A binder for this site on a bacterial PIN domain-containing protein faces a problem of mixed chemistry. On a largely helical surface, acidic and basic side chains lie beside exposed hydrophobic ones. Covering nonpolar groups is generally favorable, but a charged group that loses its surrounding water needs a polar partner in return.

The target sequence is: MRCLIDTNILISAALFPASVPAQAFFKAVTPPHDAVVCDYSFDEMRRVFNRKFPNRIPDFERFVSTMALSVDIVATPPEGEEEAQGDEAKIRDMKDRPIYRAAVAAKVDAILTGDKDFLESGIIQPAMLTVAEFMRTA

The binder is a nanobody, and its starting sequence is: EVQLVESGGGLVQPGGSLRLSCAASGFTFRTWTMSWVRQAPGKGLEWIGRISVGGATKYNPSLQSLVTISRDNSKNTLYLQMNSLRAEDTATYYCARQLTRDGPFDYWGQGTTVTVSS

Folding the sequences together gives this model.
Amino acid sequence: MRCLIDTNILISAALFPASVPAQAFFKAVTPPHDAVVCDYSFDEMRRVFNRKFPNRIPDFERFVSTMALSVDIVATPPEGEEEAQGDEAKIRDMKDRPIYRAAVAAKVDAILTGDKDFLESGIIQPAMLTVAEFMRTA
Amino acid sequence: EVQLVESGGGLVQPGGSLRLSCAASGFTFRTWTMSWVRQAPGKGLEWIGRISVGGATKYNPSLQSLVTISRDNSKNTLYLQMNSLRAEDTATYYCARQLTRDGPFDYWGQGTTVTVSS
């Protein structure tokens, strides 16, 4: 399963290596699964750690260096300027629409997320999965 | 010890092309957004463009048709291709590391000088 991993799952995995989000990340990078991360998520992780967890920056740098070897990093389209069409219009938060566009462009099967904007969107392809739902898959 | 070392500058004829390189060391190059910036003699800094972790480029609109930024993560090297060079492109060219696609810059190279003869 080709999965785009949402930013908050990556932040949790980096902060808490024994957590369920960290286990989901590990599953997603392990064959037969294929993990995708958009460059917006790299920026946001680095911003969060520099502002909120400056004492954890070495651990963060170790995590992202390893992650960069294990995931497909994709470009994120610009926010907010284009009229939403089709299933994208079901995503109500404008900040989430570029992430959805990146997922479609990368041809993912699923987006791994805890964000209700994705989970309650009604979008079927890509599938919107919680970490718990993903961990229950084979 | 983050290091950024620019090279490839020199004297070039008007209308010519030049490719600048920036060798990076002391950090995991592929996980960082990188920029090119220039400073003409007696002028302020002018941002040229940047390339994100995912390879997306953004350019100063006034320079967009003249420049191409690329990176080779296997060589830890950032590139600037410049075409149709003019006297006003005479400057010192710097590579810089950015915290995010929106900045700020936290490390700079020493620069390489390009002179376009008139």

Residues are numbered sequentially along each chain, not by an antibody scheme, and CDR1, CDR2 and CDR3 are the nanobody's binding loops. All structures and mutation effects here come from computational prediction, not measurement. Each candidate is built on, and compared with, the best design so far, called the working design.

## Candidate 1: T31L and S52D

With T31L and S52D in place, the binder is predicted to bind far worse. In the starting design, T31 of CDR1 rests against target F42 and hydrogen-bonds to target R46 through both backbone and side chain, while S52 of CDR2 hydrogen-bonds to target D39. The variant has no reliable modelled pose. Leucine removes a hydroxyl and aspartate brings negative charge toward an acid, so either mutation could be responsible.

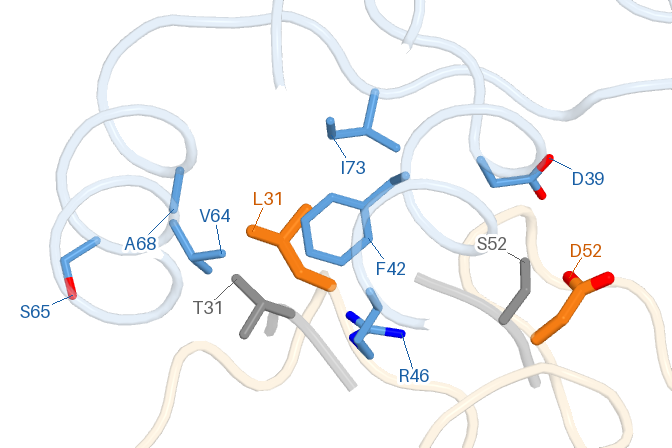
T31L and S52D near target D39, F42 and R46, with old side chains in gray, new ones in orange and target residues in blue. Each close-up shows one of several predicted models, with close polar atoms joined by dashes; only those that persist from model to model count as bonds in the text.

## Candidate 2: T28A

Against the working design, T28A is computed to be about level for binding. Binder T28, in CDR1, touches and hydrogen-bonds to target S65. Alanine only grazes that residue, and binder L99 also loses its contact with target R46. These interactions seem to add little, but with no gain the working design keeps T28.

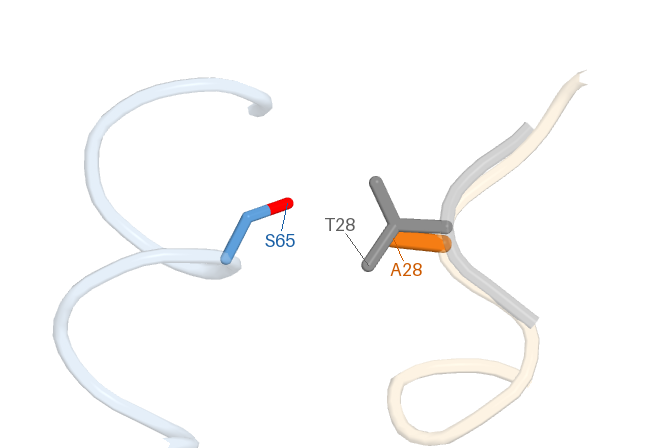
T28A beside target S65.

## Candidate 3: R30I and L99H

If R30I and L99H are introduced, binding is expected to suffer. Binder R30 in CDR1 lies against target A68 and L69, and L99 in CDR3 against target R46 and N50. The variant cannot be placed with confidence, so its contacts offer no explanation, and neither mutation can be blamed alone.

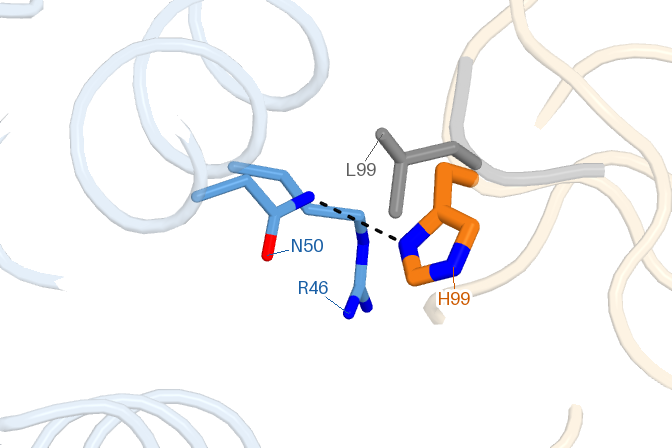
L99H with target R46 and N50.

## Candidate 4: V53Y

The predicted effect of V53Y on binding is negative. Binder V53, in CDR2, nestles against the hydrophobic target residues F42 and I73, whereas tyrosine leaves the pose uncertain. A spot that suits compact valine may lack room for a large ring with a polar tip.

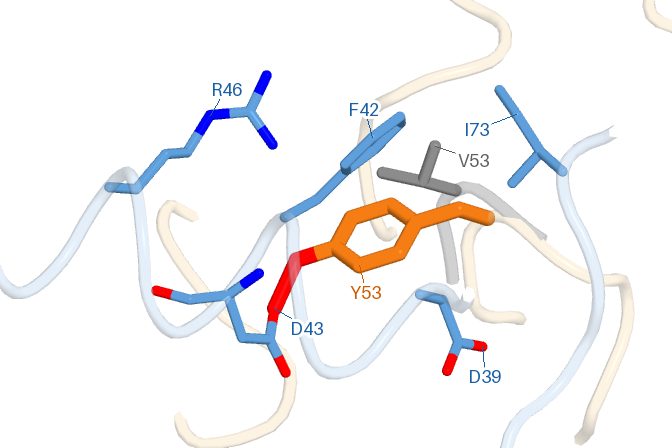
V53Y among target D39, F42, D43, R46 and I73.

## Candidate 5: R30L

The R30L variant is predicted to gain affinity, and it becomes the working design. Arginine contacts target A68 and L69, while leucine rests on A68. This nonpolar patch offers no countercharge, so a hydrocarbon side chain plausibly suits it better. Elsewhere, binder T33 gains a hydrogen bond to target D43 as the backbone of binder R101 loses one, so the effect may not be purely local.

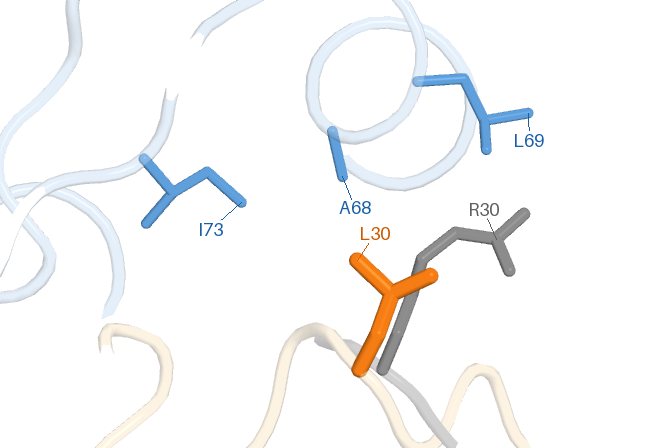
R30L beside target A68, L69 and I73.

## Candidate 6: T33L

With T33L in place, the binder is expected to bind about as well as before. Binder T33, in CDR1, hydrogen-bonds to target D43, which leucine scarcely reaches. An interface hydrogen bond replaces bonds to water, which may explain why losing this one costs so little. The working design keeps T33.

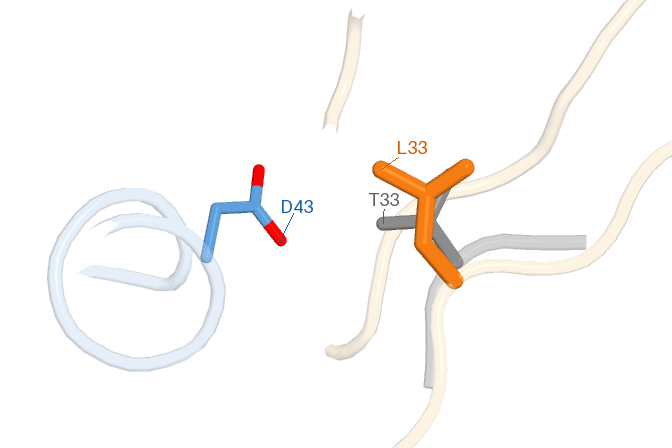
T33L next to target D43.

## Candidate 7: A56D and T100K

Computed against the working design, A56D with T100K is negative for binding. Binder A56 in CDR2 only brushes target D39 and A75; aspartate settles against A75 but puts its charge close to that of D39. In CDR3, T100 contacts target R47, whereas lysine merely grazes target D43.

Binder R101 also gives up its salt bridge to target D39, now touching target T76 and hydrogen-bonding to its backbone. Repulsion and the lost bridge are plausible causes, though the mutations are not tested separately.

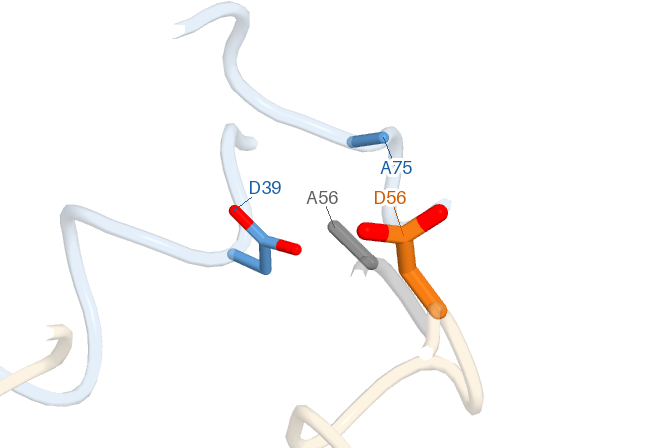
A56D with target D39 and A75.

## Candidate 8: L30R and S52N

Introducing L30R and S52N is predicted to impair binding. At binder position 52, asparagine preserves serine's packing and hydrogen bond with target D39. At position 30, arginine trades leucine's contact with target A68 for one with L69 and a hydrogen bond to the target backbone at S65. Undoing R30L could account for the loss, which leaves the effect of S52N unclear.

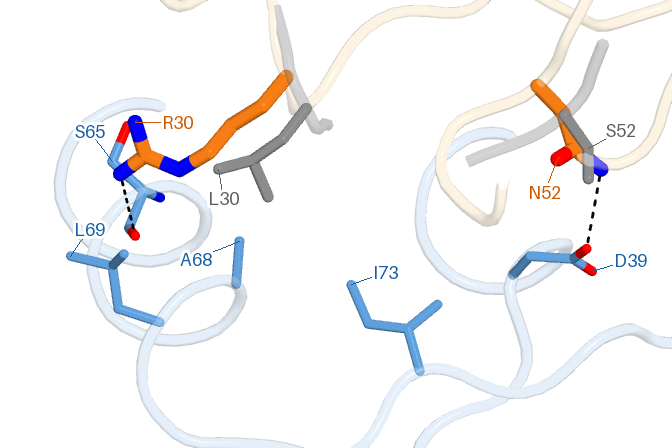
L30R and S52N with target D39, S65, A68 and L69.

## Candidate 9: G55D

The modelled effect of G55D on binding is negative. Neither residue at this CDR2 position keeps a consistent contact with the target, yet the hydrogen bonds from binder T33 to target D43 and from binder S52 to target D39 disappear. The cause may be indirect: glycine permits unusual backbone shapes, and an added acid may be unwelcome in a loop facing D39.

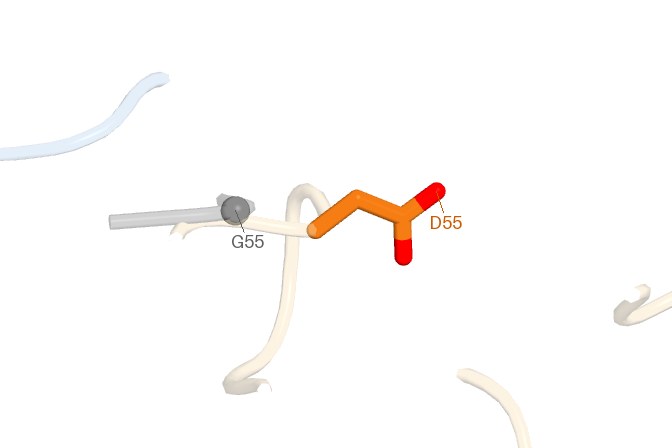
G55D, with no target residue close enough to be drawn.

## Candidate 10: G54F

The G54F variant is predicted to lose a great deal of affinity. Binder G54, in CDR2, lightly touches target D39 and I73, and with phenylalanine no dependable pose emerges. Glycine probably lets the loop approach closely, leaving little space for a ring.

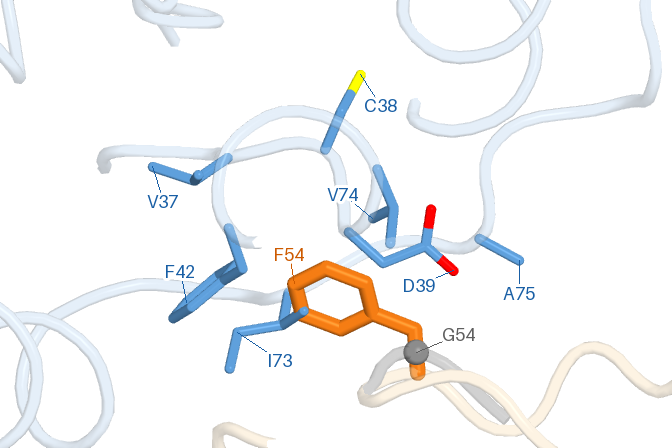
G54F laid onto the earlier design's pose, near target D39, F42 and I73.

## Candidate 11: W32D

With W32D in place, predicted binding is far weaker. Binder W32, in CDR1, lies against target R46, and the aspartate variant has no trustworthy pose. An acid might seem a natural partner for arginine, but opposite charge apparently cannot replace tryptophan's broad surface.

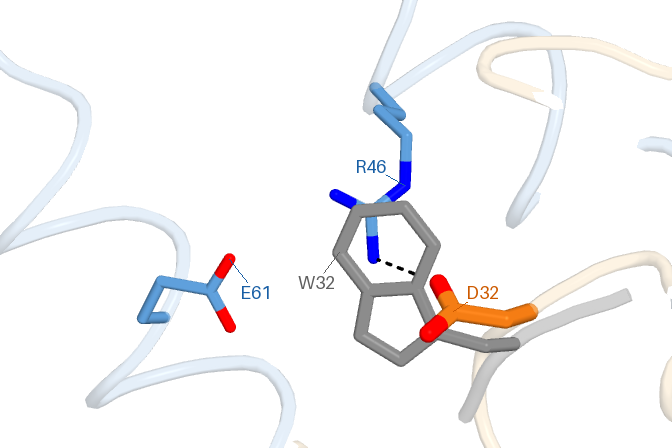
W32D with target R46 and E61.

## Candidate 12: W32F

Compared with the working design, W32F is computed to be strongly negative for binding. Phenylalanine could in principle keep tryptophan's contact with target R46, since aromatic faces attract cations, but the variant's placement is uncertain. Aromatic character alone seems insufficient.

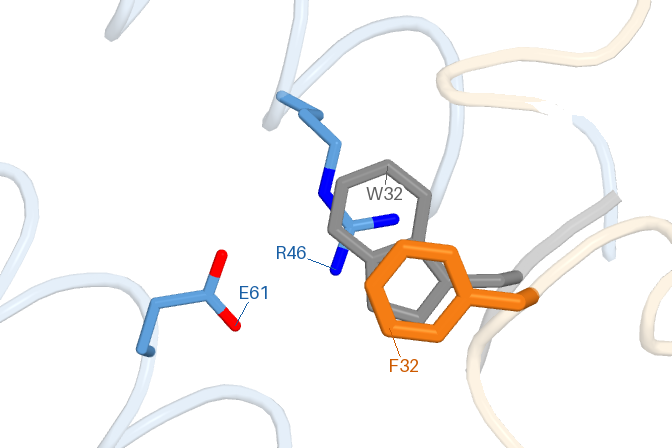
W32F near target R46 and E61.

## Candidate 13: W32L

If W32L is introduced, the expected verdict is severe impairment of binding. Leucine replaces the flat ring against target R46 with a smaller, branched group, and the complex cannot be modelled confidently. Hydrophobicity by itself does not appear to be enough either.

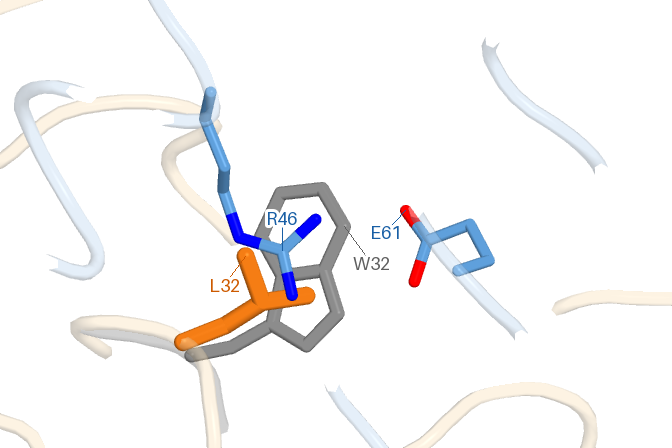
W32L laid onto the earlier design's pose, with target R46 and E61.

## Candidate 14: W32Y

The predicted effect of W32Y on binding is negative, though less severe than that of the other replacements here. Again, no reliable pose shows what becomes of the contact with target R46. Tyrosine may imitate tryptophan's size and polarity in part, but the working design keeps W32.

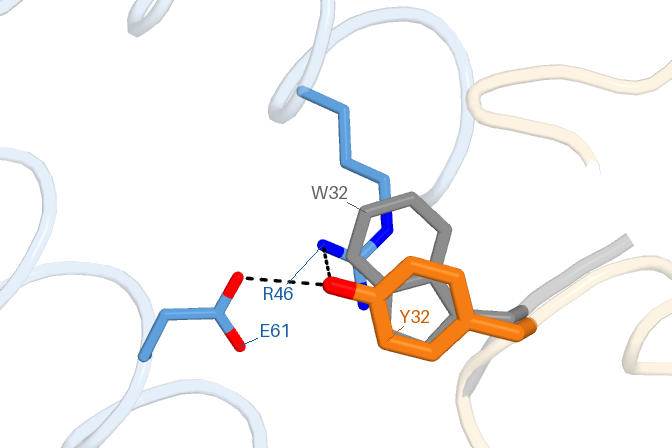
W32Y alongside target R46 and E61.

## Candidate 15: T33N and S52Q

The variant with T33N and S52Q is predicted to gain affinity, and both mutations join the working design. Binder N33 keeps the hydrogen bond to target D43, and Q52 keeps the one to target D39, though without serine's packing. Binder R101 gains contact with target Y40 and recovers its backbone hydrogen bond to D43. The longer amides may let the loops settle better around the acids, but neither can be credited alone.

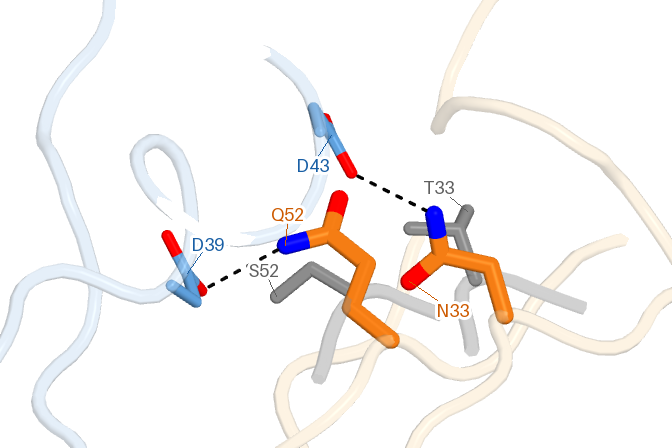
T33N and S52Q with target D39 and D43.

## Candidate 16: L30R

With L30R in place, the binder is expected to bind worse. In the current working design, L30 touches both target A68 and L69. Arginine keeps L69 and hydrogen-bonds to the target backbone at S65, but loses A68. This isolated reversal agrees with candidate 5, suggesting that nonpolar cover here is worth more than the added hydrogen bond.

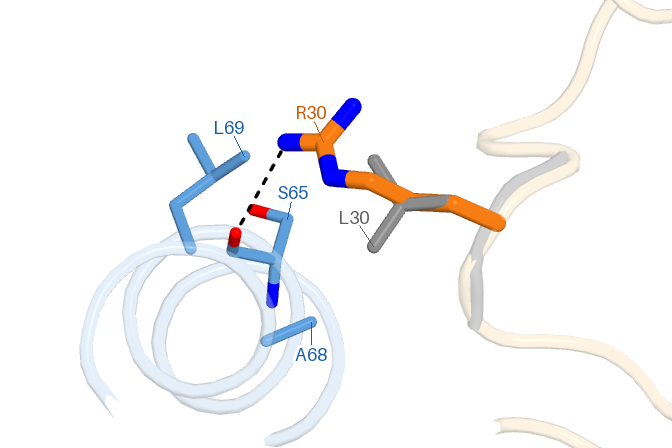
L30R beside target S65, A68 and L69.

## Candidate 17: Q52H and V53Y

Set against the working design, Q52H with V53Y is computed to be much worse for binding. Binder Q52 hydrogen-bonds to target D39 and V53 rests on target F42, while the variant's contacts cannot be assigned reliably. V53Y is already unfavorable alone in candidate 4; a neighboring histidine may add crowding, but its share is unknown.

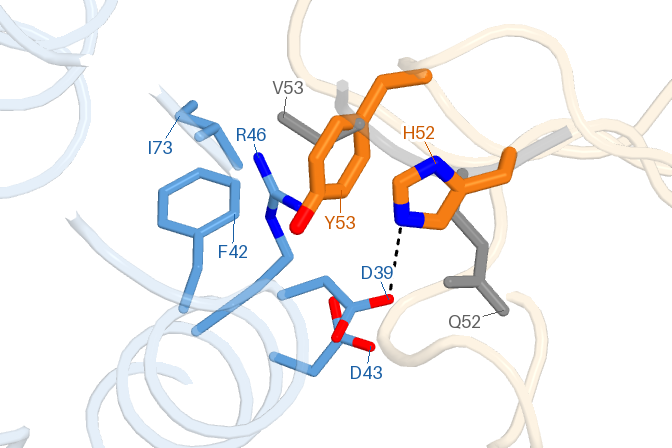
Q52H and V53Y near target D39, F42 and I73.

## Candidate 18: Q52T

If Q52T is introduced, binding is predicted to improve, and the mutation is carried forward. Threonine retains glutamine's hydrogen bond to target D39. In addition, the backbone of binder G54 now bonds to D39, and binder T31 regains contact with target F42. The shorter side chain plausibly lets CDR2 draw closer to the acid.

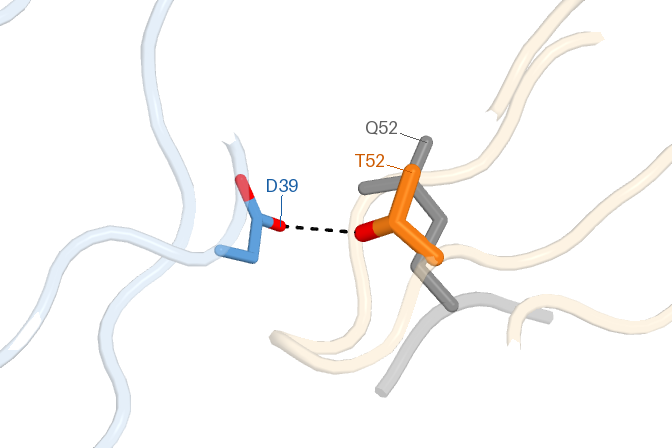
Q52T next to target D39.

## What the target asks of a binder

The best design overall is candidate 18, which differs from the start by R30L, T33N and S52T. It is predicted to bind far better than the start, and its interface is modelled with confidence.

Its sequence is: EVQLVESGGGLVQPGGSLRLSCAASGFTFLTWNMSWVRQAPGKGLEWIGRITVGGATKYNPSLQSLVTISRDNSKNTLYLQMNSLRAEDTATYYCARQLTRDGPFDYWGQGTTVTVSS

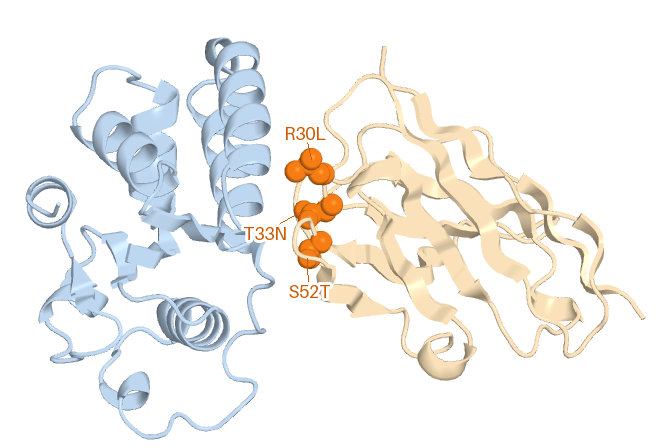
The whole final complex, with the target pale blue, the binder pale orange and the side chains that differ from the start as orange spheres.

Around target D39 and D43, the predictions favor hydrogen-bond donors and positive charge. Binder T52 and the G54 backbone bond to D39, and binder R101 forms salt bridges with both acids while touching target Y40. Binder N33 bonds to D43, although the earlier tolerance of leucine there suggests that this bond is dispensable.

On the nonpolar patches, the predictions favor modest aliphatic side chains: binder L30 against target A68, and binder V53 against target F42 and I73. At target R46 they favor binder W32 over every replacement tried. Binder T31 also bonds to R46 and touches F42, though its contribution is never isolated, while the hydroxyl of binder T28 appears optional.

The modelled results argue against arginine at binder position 30, bulky rings at 53 or 54, and giving up tryptophan at 32. They also discourage acids in CDR2, the loop facing target D39, with the caution that only G55D tests this on its own.